# Substitutions in a nanobody against KhpA

The site on KhpA, an RNA-binding protein from unclassified Elusimicrobiota, poses a mixed chemical problem. Its helices expose leucine, isoleucine, valine and alanine, bordered by charged side chains and a short glycine-lysine loop segment. A binder has to cover the nonpolar surface while accommodating the polar rim. All structures and outcomes here are computed, and no binding was measured.

Target, possibly one domain of the protein: MKELVEYIVKSLVDNSKEVNISIDDSEIGKVIKIKVDDSDKGRIIGKQGKIIKAIRQVVAAAATKKNEKYRVEVLE

Starting nanobody, 116 residues: QVQLQESGGGLVQAGGSLRLSCVASGRTDGLNVMVWFRQAPGKERKFVAAIVGGRTYYAESVKGRFTISRDNAKNTVHLQMNSLKPEDTAVYYCHSLDSITSDAYWGKGTQVTVSS

Backbone model:
């Protein structure tokens, strides 16, 4: 999961070296935290949120546990 | 604007093979991420495979049976599907993320039906 998200995000941004992906556990599931350079945040959100929505769809579809929810956050 | 068109679907017996193609047309120079999804009737769309900068990723249910590949000269992504099972029956969708325009595109889908 982490590696897939990392390569997708790196392919979408200008500053790939600033990309950091972490996965934290919470009581209700896992949280994927995306850190990118501030100048790249718009690229990860995309027009009308289309990129972040697509990333969330990939993550949700790639989850292997039936009831495990992944949330995706773009860090400030 | 980018348009994605899938082809190669059809009816096949279990154990058989199909090769899906997704042709991208229009302004295609920013299409860094190409993904195959599938959706069985009444189910959520599921990830099948992705090709990102020459790296490939597969869902566990298809690993070893399916191969994603990319022909950059023809702006085409392929999904070679071997050892097909009835559980592989779905509409297969091509999806792409554009790194230049920050937009995303879906194809219309191609039906794959695997009979036992």
């Amino acid at each position: 999961m982490k590696e897939l998200v990392e390569y997708i995000v790196k392919s979408l941004v200008d500053n790939s070296k600033e990309v950091n992906i972490s996965i934290d556990d919470s009581e209700i599931g896992k949280v994927i935290k995306i850190k990118v350079d501030d100048s790249d945040k718009g690229r990860i959100i995309g027009k009308q949120g289309k990129i972040i929505k697509a990333i969330r769809q990939v993550v949700a579809a790639a989850a292997t546990k039936k009831n495990e929810k992944y949330r995706v956050e773009v860090l400030e | 604007q980018v348009q994605l068109q899938e082809s190669g679907g059809g009816l096949v017996q279990a154990g058989g093979s199909l090769r899906l193609s997704c042709v991208a047309s229009g302004r295609t120079d920013g299409l860094n991420v190409m993904v195959w999804f599938r959706q069985a009737p009444g189910k959520e769309r599921k990830f099948v495979a992705a090709i990102v900068g020459g790296r490939t990723y597969y869902a566990e249910s298809v690993k070893g049976r399916f191969t994603i590949s990319r022909d950059n000269a023809k702006n085409t992504v392929h999904l070679q599907m071997n050892s097909l099972k009835p559980e592989d029956t779905a509409v297969y969708y091509c999806h792409s993320l554009d790194s230049i325009t920050s937009d995303a595109y879906w194809g219309k889908g191609t039906q794959v039906t695997v009979s036992s």

Numbering runs sequentially along each chain and follows no antibody scheme. Every substitution is made in the nanobody, on the running best, which is initially the starting design.

## Step 1: Ala104 to Pro

After Ala104 to Pro in CDR3, predicted affinity is lower, and the starting design stays. Alanine only grazes target Lys50 and Ala54. The proline variant cannot be placed reliably on the target, so any explanation is tentative: proline removes a backbone NH and restricts torsion, which may distort the loop.

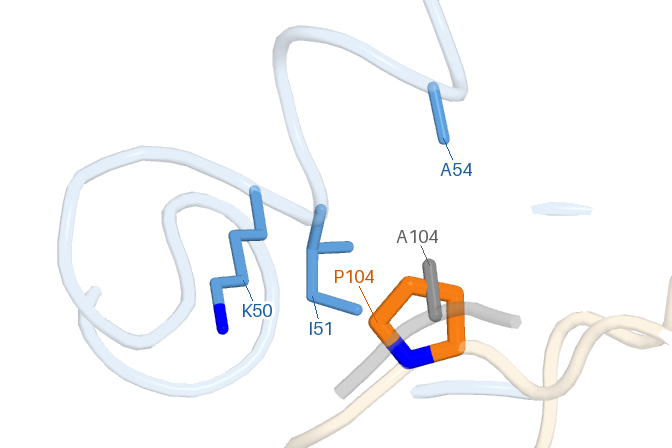
Ala104 to Pro beside target Lys50, Ile51 and Ala54, with the old side chain gray, the new one orange and target residues blue. Here and below, any dashes link polar atoms that lie close in one sampled model; the description keeps to bonds found in a majority of the models.

## Step 2: Arg55 to Ile

Benchmarked against the running best, the Arg55 to Ile variant ranks lower for predicted binding and is dropped. This CDR2 arginine lies against target Tyr7 and hydrogen-bonds to it. Isoleucine lacks both the reach and the polar group, a plausible cause, though the variant's modelled position is too uncertain to confirm it.

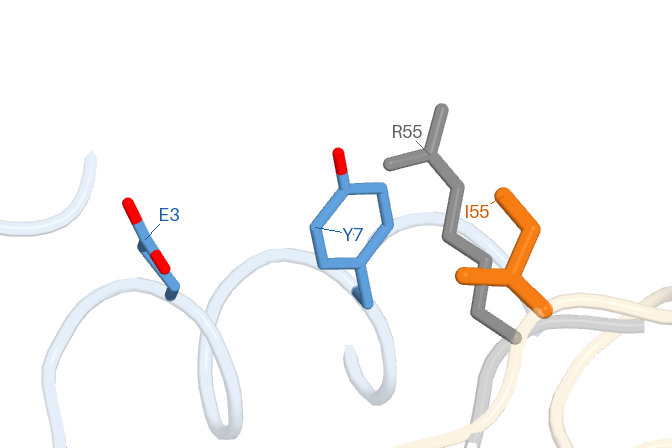
Arg55 to Ile near target Glu3 and Tyr7.

## Step 3: Asp98 to Ser

Introducing Asp98 to Ser into CDR3 increases predicted affinity, and serine is carried forward. Aspartate makes no consistent target contact, while serine just brushes target Leu12 and Ile51. Elsewhere, binder Asp103 gains packing against target Lys50, and binder Tyr57 loses its contact with target Tyr7. The benefit may come from removing a charge beside nonpolar surface.

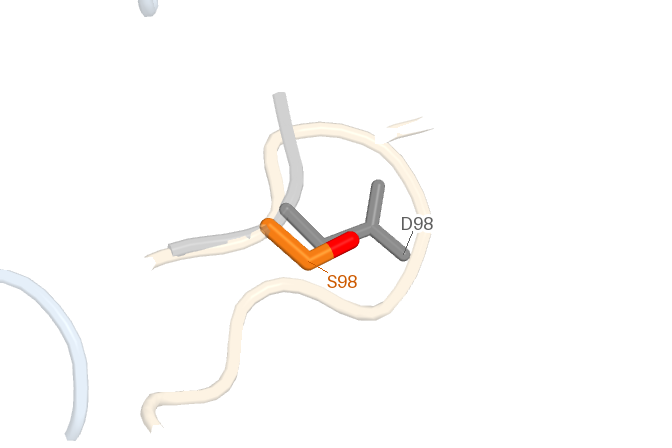
Asp98 to Ser, with no target residue near enough to draw.

## Step 4: Ser102 to Asp

The Ser102 to Asp variant's predicted affinity stays about level with the running best, so serine remains in this CDR3 position. Aspartate trades packing against target Gly46 and Lys47 for a salt bridge with target Arg43, keeping the backbone hydrogen bond to Lys47. The ion pair may only repay the lost packing and the cost of shedding water.

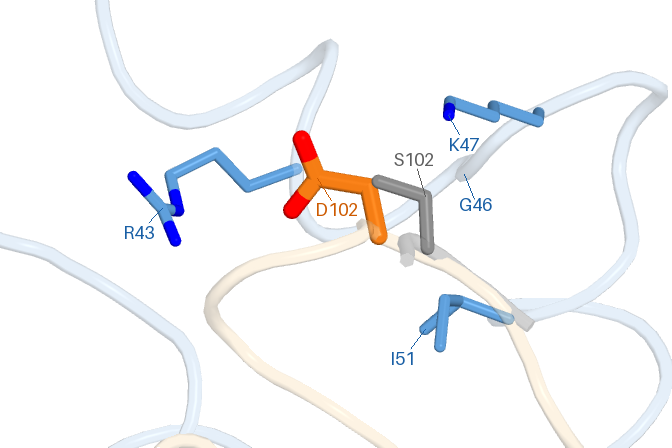
Ser102 to Asp with target Arg43, Gly46, Lys47 and Ile51.

## Step 5: Ser99 to Ala

After Ser99 to Ala in CDR3, predicted affinity is about the same, and serine stays. Both residues rest against target Leu12, which suggests that the hydroxyl contributes little.

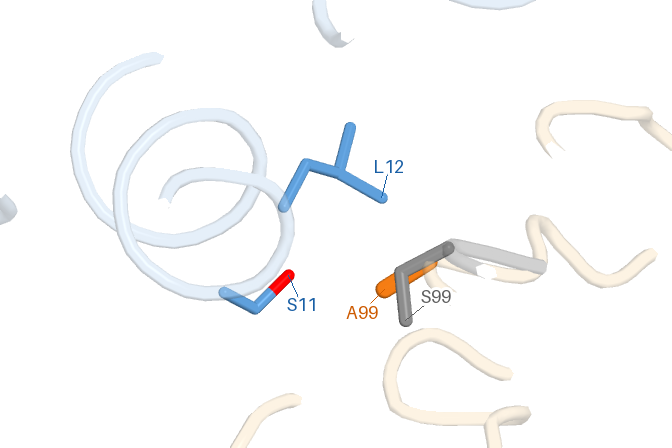
Ser99 to Ala beside target Ser11 and Leu12.

## Step 6: Val52 to Phe

Against the running best, the Val52 to Phe variant ranks lower for predicted binding and is discarded. Valine in CDR2 sits against target Tyr7 and Ile8, and phenylalanine also reaches target Leu4. Binder Phe47, in the framework, meanwhile loses Leu4 and picks up target Val58. The larger ring may be crowding an already filled space.

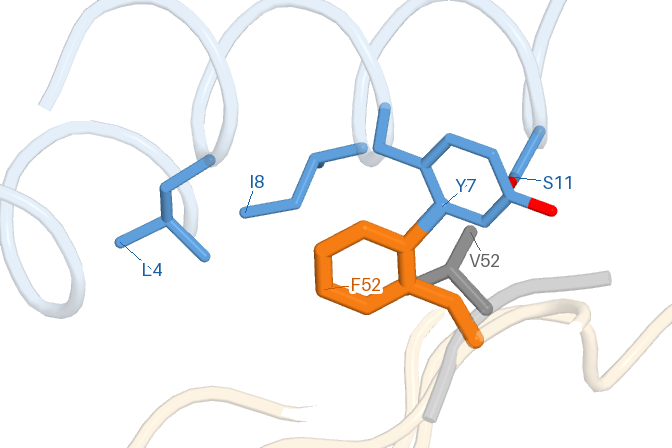
Val52 to Phe among target Leu4, Tyr7, Ile8 and Ser11.

## Step 7: Tyr57 to Phe

Introducing Tyr57 to Phe into CDR2 greatly increases predicted affinity, and this variant becomes the running best. Tyrosine contacts target Leu4 and hydrogen-bonds to the backbone of target Met1. Phenylalanine gives up that bond but lies across target Glu3, Leu4 and Tyr7. Without a hydroxyl to satisfy, the ring seems free to settle more fully onto the helix.

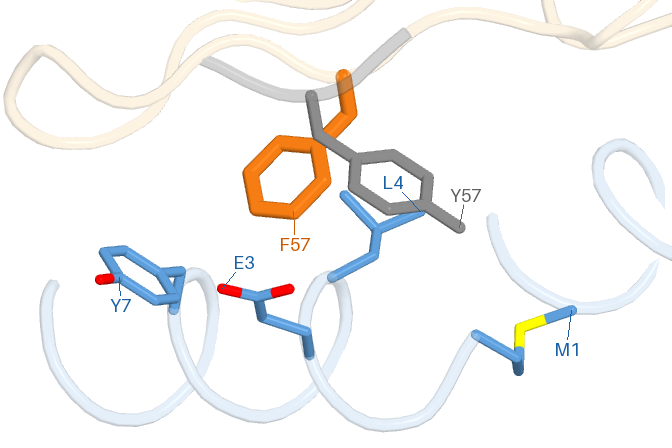
Tyr57 to Phe with target Met1, Glu3, Leu4 and Tyr7.

## Step 8: Ser99 to Glu

The Ser99 to Glu variant's predicted affinity sinks far below the running best, and serine is retained. Glutamate still meets target Leu12, but binder Asn32 loses its hydrogen bond to the backbone of target Ser11. Since alanine is tolerated here, the likely problem is a longer, charged side chain against leucine, with no partner for its carboxylate.

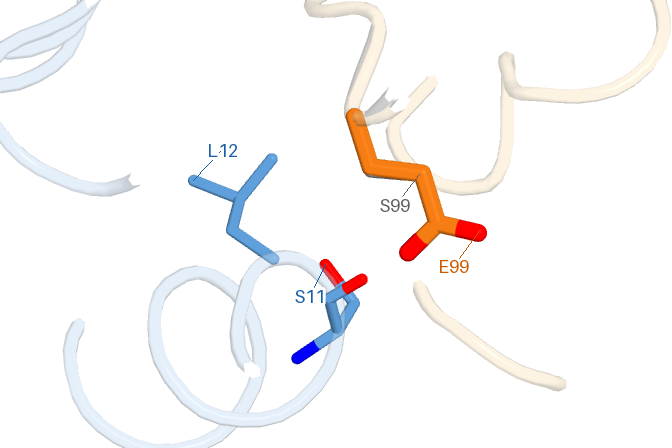
Ser99 to Glu beside target Ser11 and Leu12.

## Step 9: Ser102 to Leu

After Ser102 to Leu, predicted affinity is higher, and leucine is carried forward. It keeps serine's contact with target Gly46 and the backbone hydrogen bond to target Lys47, and adds packing against target Arg43. Arginine's aliphatic stem plausibly offers leucine a nonpolar surface. Binder Asn32 loses its bond to target Ser11 here too, so that bond appears dispensable.

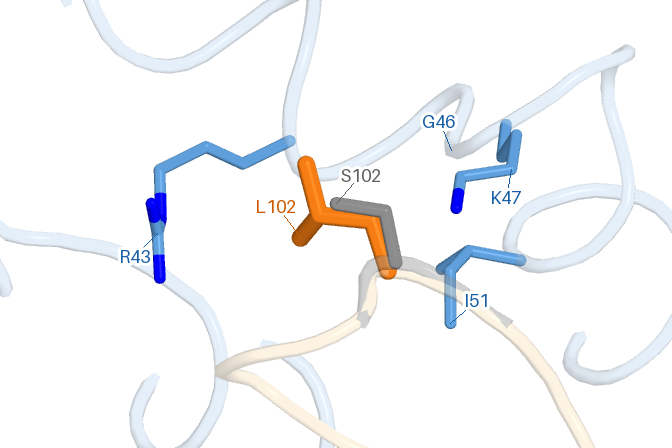
Ser102 to Leu with target Arg43, Gly46, Lys47 and Ile51.

## Step 10: Leu102 to Val

Compared with the running best, the Leu102 to Val variant ranks lower for predicted binding, so leucine stays. Valine keeps the target Arg43 contact and the backbone bond to target Lys47, but no longer covers target Gly46. Binder Thr101 gains a backbone hydrogen bond to Lys47, while binder Asp103 loses its salt bridge with target Lys50. The shorter, branched side chain may seat the loop differently.

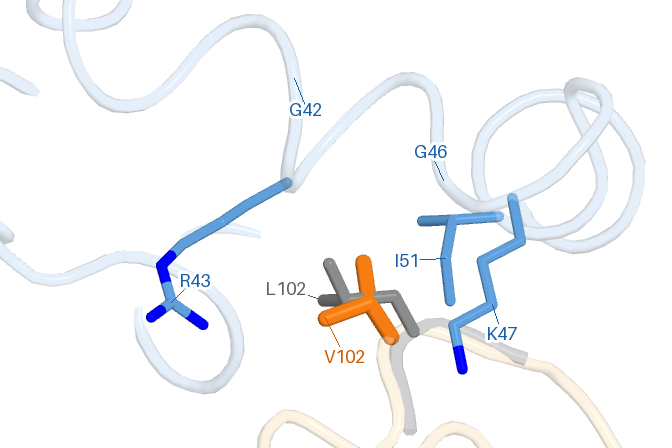
Leu102 to Val with target Gly42, Arg43, Gly46, Lys47 and Ile51.

## Step 11: Thr101 to Glu

Introducing Thr101 to Glu into CDR3 leaves predicted affinity essentially unchanged, and threonine is kept. Either residue only skims target Lys47. No salt bridge appears, presumably because this position is too peripheral.

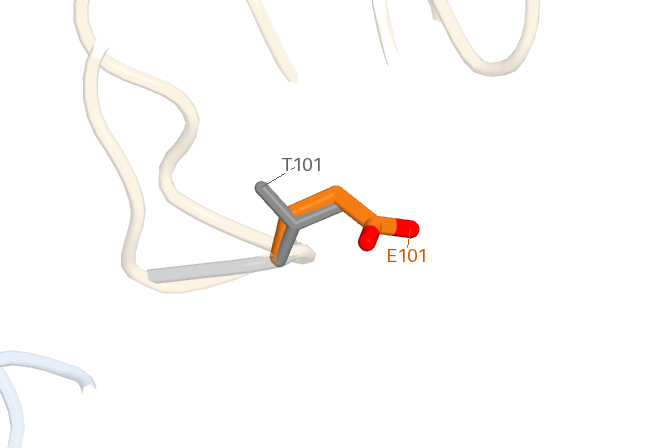
Thr101 to Glu, with no target residue close enough to show.

## Step 12: Phe57 to Asp

The Phe57 to Asp variant's predicted affinity falls below the running best, and phenylalanine remains. The ring's contacts with target Glu3, Leu4 and Tyr7 shrink to a faint touch on Leu4. Binder Arg55 also loses a salt bridge with Glu3, although binder Asn32 regains its bond to target Ser11. Aspartate likely covers too little surface and may repel Glu3.

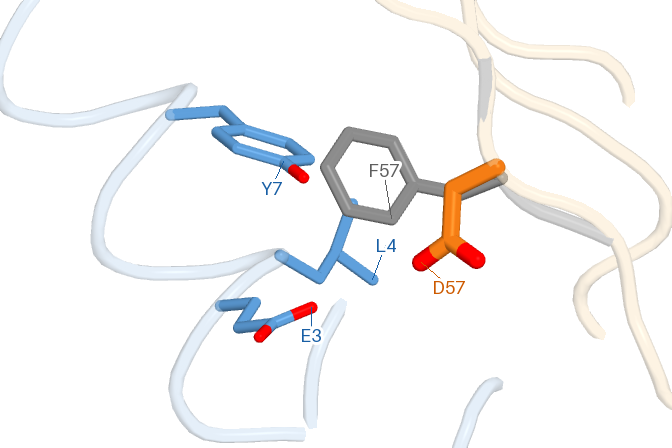
Phe57 to Asp near target Glu3, Leu4 and Tyr7.

## Step 13: Val52 to Phe

After Val52 to Phe, now made alongside binder Phe57 and Leu102, predicted affinity is far lower, and valine stays. The ring again adds target Leu4 to valine's contacts with target Tyr7 and Ile8, and binder Asn32 recovers its bond to target Ser11. These gains do not explain the drop. Crowding is plausible, since Phe57 also uses Leu4 and Tyr7.

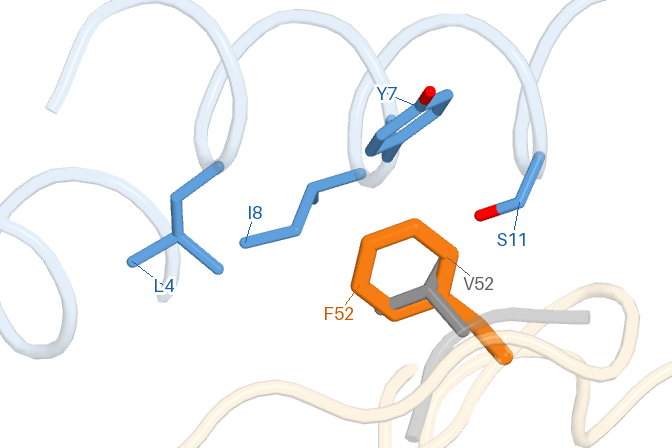
Val52 to Phe among target Leu4, Tyr7, Ile8 and Ser11.

## Step 14: Val33 to Arg

Benchmarked against the running best, the Val33 to Arg variant ranks lower for predicted binding and is set aside. This CDR1 valine covers target Ile8. Arginine leaves Ile8 to lie against target Ser11 and Leu12, forming hydrogen bonds with Ser11 that include one to its backbone. These apparently fail to replace a compact hydrophobic contact.

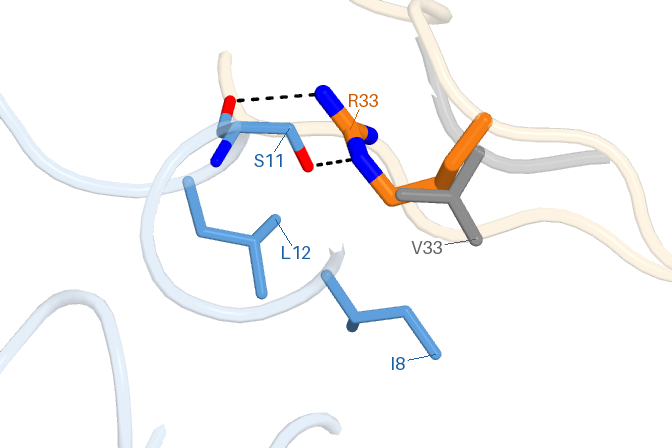
Val33 to Arg with target Ile8, Ser11 and Leu12.

## Step 15: Leu102 to Asp

Introducing Leu102 to Asp decreases predicted affinity, so leucine is retained. The backbone bond to target Lys47 survives, but packing against target Arg43 and Gly46 gives way to a salt bridge with Arg43. As aspartate only matches serine in step 4, nonpolar coverage seems worth more here than charge pairing.

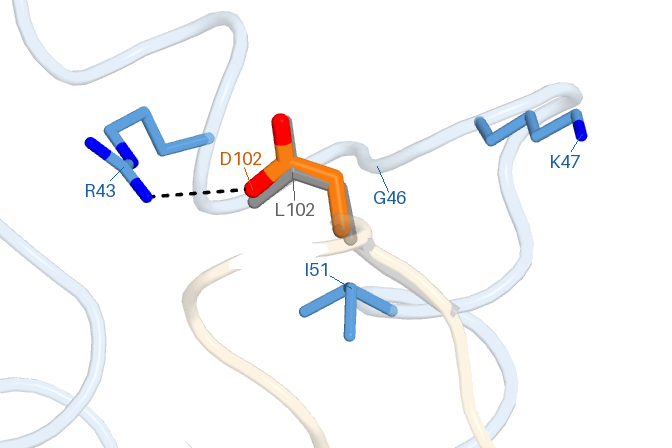
Leu102 to Asp with target Arg43, Gly46, Lys47 and Ile51.

## Step 16: Ser98 to Trp

The Ser98 to Trp variant's predicted affinity drops far below the running best, and serine stays. Despite its size, tryptophan makes only the same marginal contact with target Leu12 and Ile51. Binder His95 gains contact with target Ala54, and binder Asn32 bonds to target Ser11. The contacts leave the loss unexplained, though the bulky ring may strain CDR3.

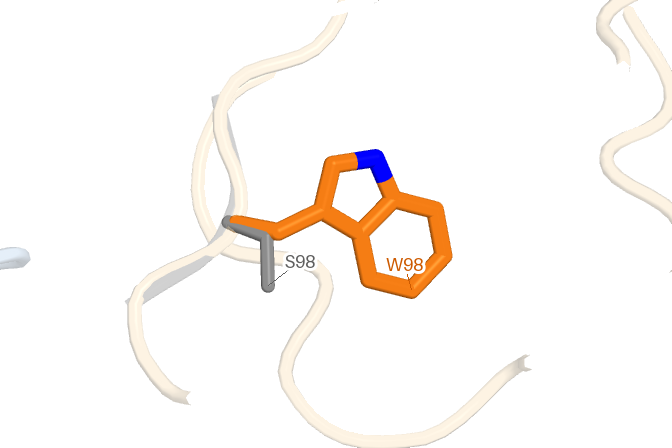
Ser98 to Trp, with no target residue within drawing range.

## Step 17: Asn32 to Lys

After Asn32 to Lys in CDR1, predicted affinity is about the same, and asparagine remains. Lysine rests against target Ser11, which asparagine only grazes in this design. Extra contact at this edge seems to matter little.

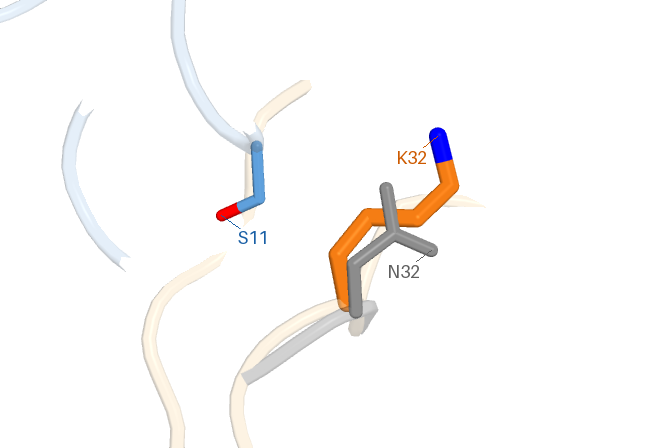
Asn32 to Lys beside target Ser11.

## Step 18: Leu102 to Ile

Set against the running best, the Leu102 to Ile variant ranks lower for predicted binding, and leucine is kept. Isoleucine preserves the contacts with target Arg43, Gly46 and Lys47, while binder Asn32 and Thr101 gain hydrogen bonds to target Ser11 and Lys47, respectively. Contacts alone do not account for the decline. Both isoleucine and valine branch at the beta carbon, which may suit this loop less well than leucine's shape.

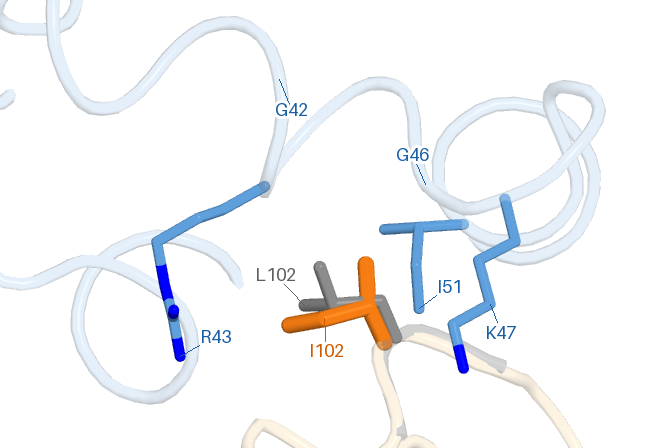
Leu102 to Ile with target Gly42, Arg43, Gly46, Lys47 and Ile51.

## The resulting design

The overall best carries Tyr57 to Phe, Asp98 to Ser and Ser102 to Leu. It ranks far above the start for predicted binding, and its interface is modelled with confidence.

Final nanobody: QVQLQESGGGLVQAGGSLRLSCVASGRTDGLNVMVWFRQAPGKERKFVAAIVGGRTFYAESVKGRFTISRDNAKNTVHLQMNSLKPEDTAVYYCHSLSSITLDAYWGKGTQVTVSS

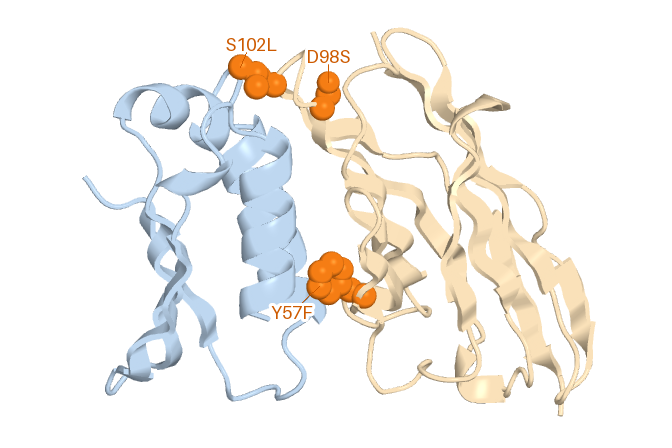
The final complex, with the target pale blue, the binder pale orange and side chains that differ from the start as orange spheres.

## What this target wants

The predictions favor closely fitted nonpolar side chains on the helices: phenylalanine at binder position 57 across target Glu3, Leu4 and Tyr7, and compact valines at 33 and 52, both against target Ile8. Binder Phe37 and Phe47 cover target Val58, Ala61 and Ala62 between them, and binder Leu97 covers target Leu12, Ile51 and Ala54, although none of these three is varied here.

At the rim, the models favor leucine at binder position 102 against target Arg43 and Gly46, with its backbone bonded to target Lys47. Binder Arg55 pairs with target Glu3, and binder Asp103 with target Lys50. Positions 98 and 99 appear to need small, uncharged residues, while 32 and 101 each tolerate the charged replacement tried.

The predictions argue against bulky rings at binder positions 52 and 98, acids at 57, 98 and 99, arginine at 33, isoleucine at 55, proline at 104, and beta-branching or aspartate in place of Leu102. On this site, they favor a good nonpolar fit over an added hydrogen bond or salt bridge.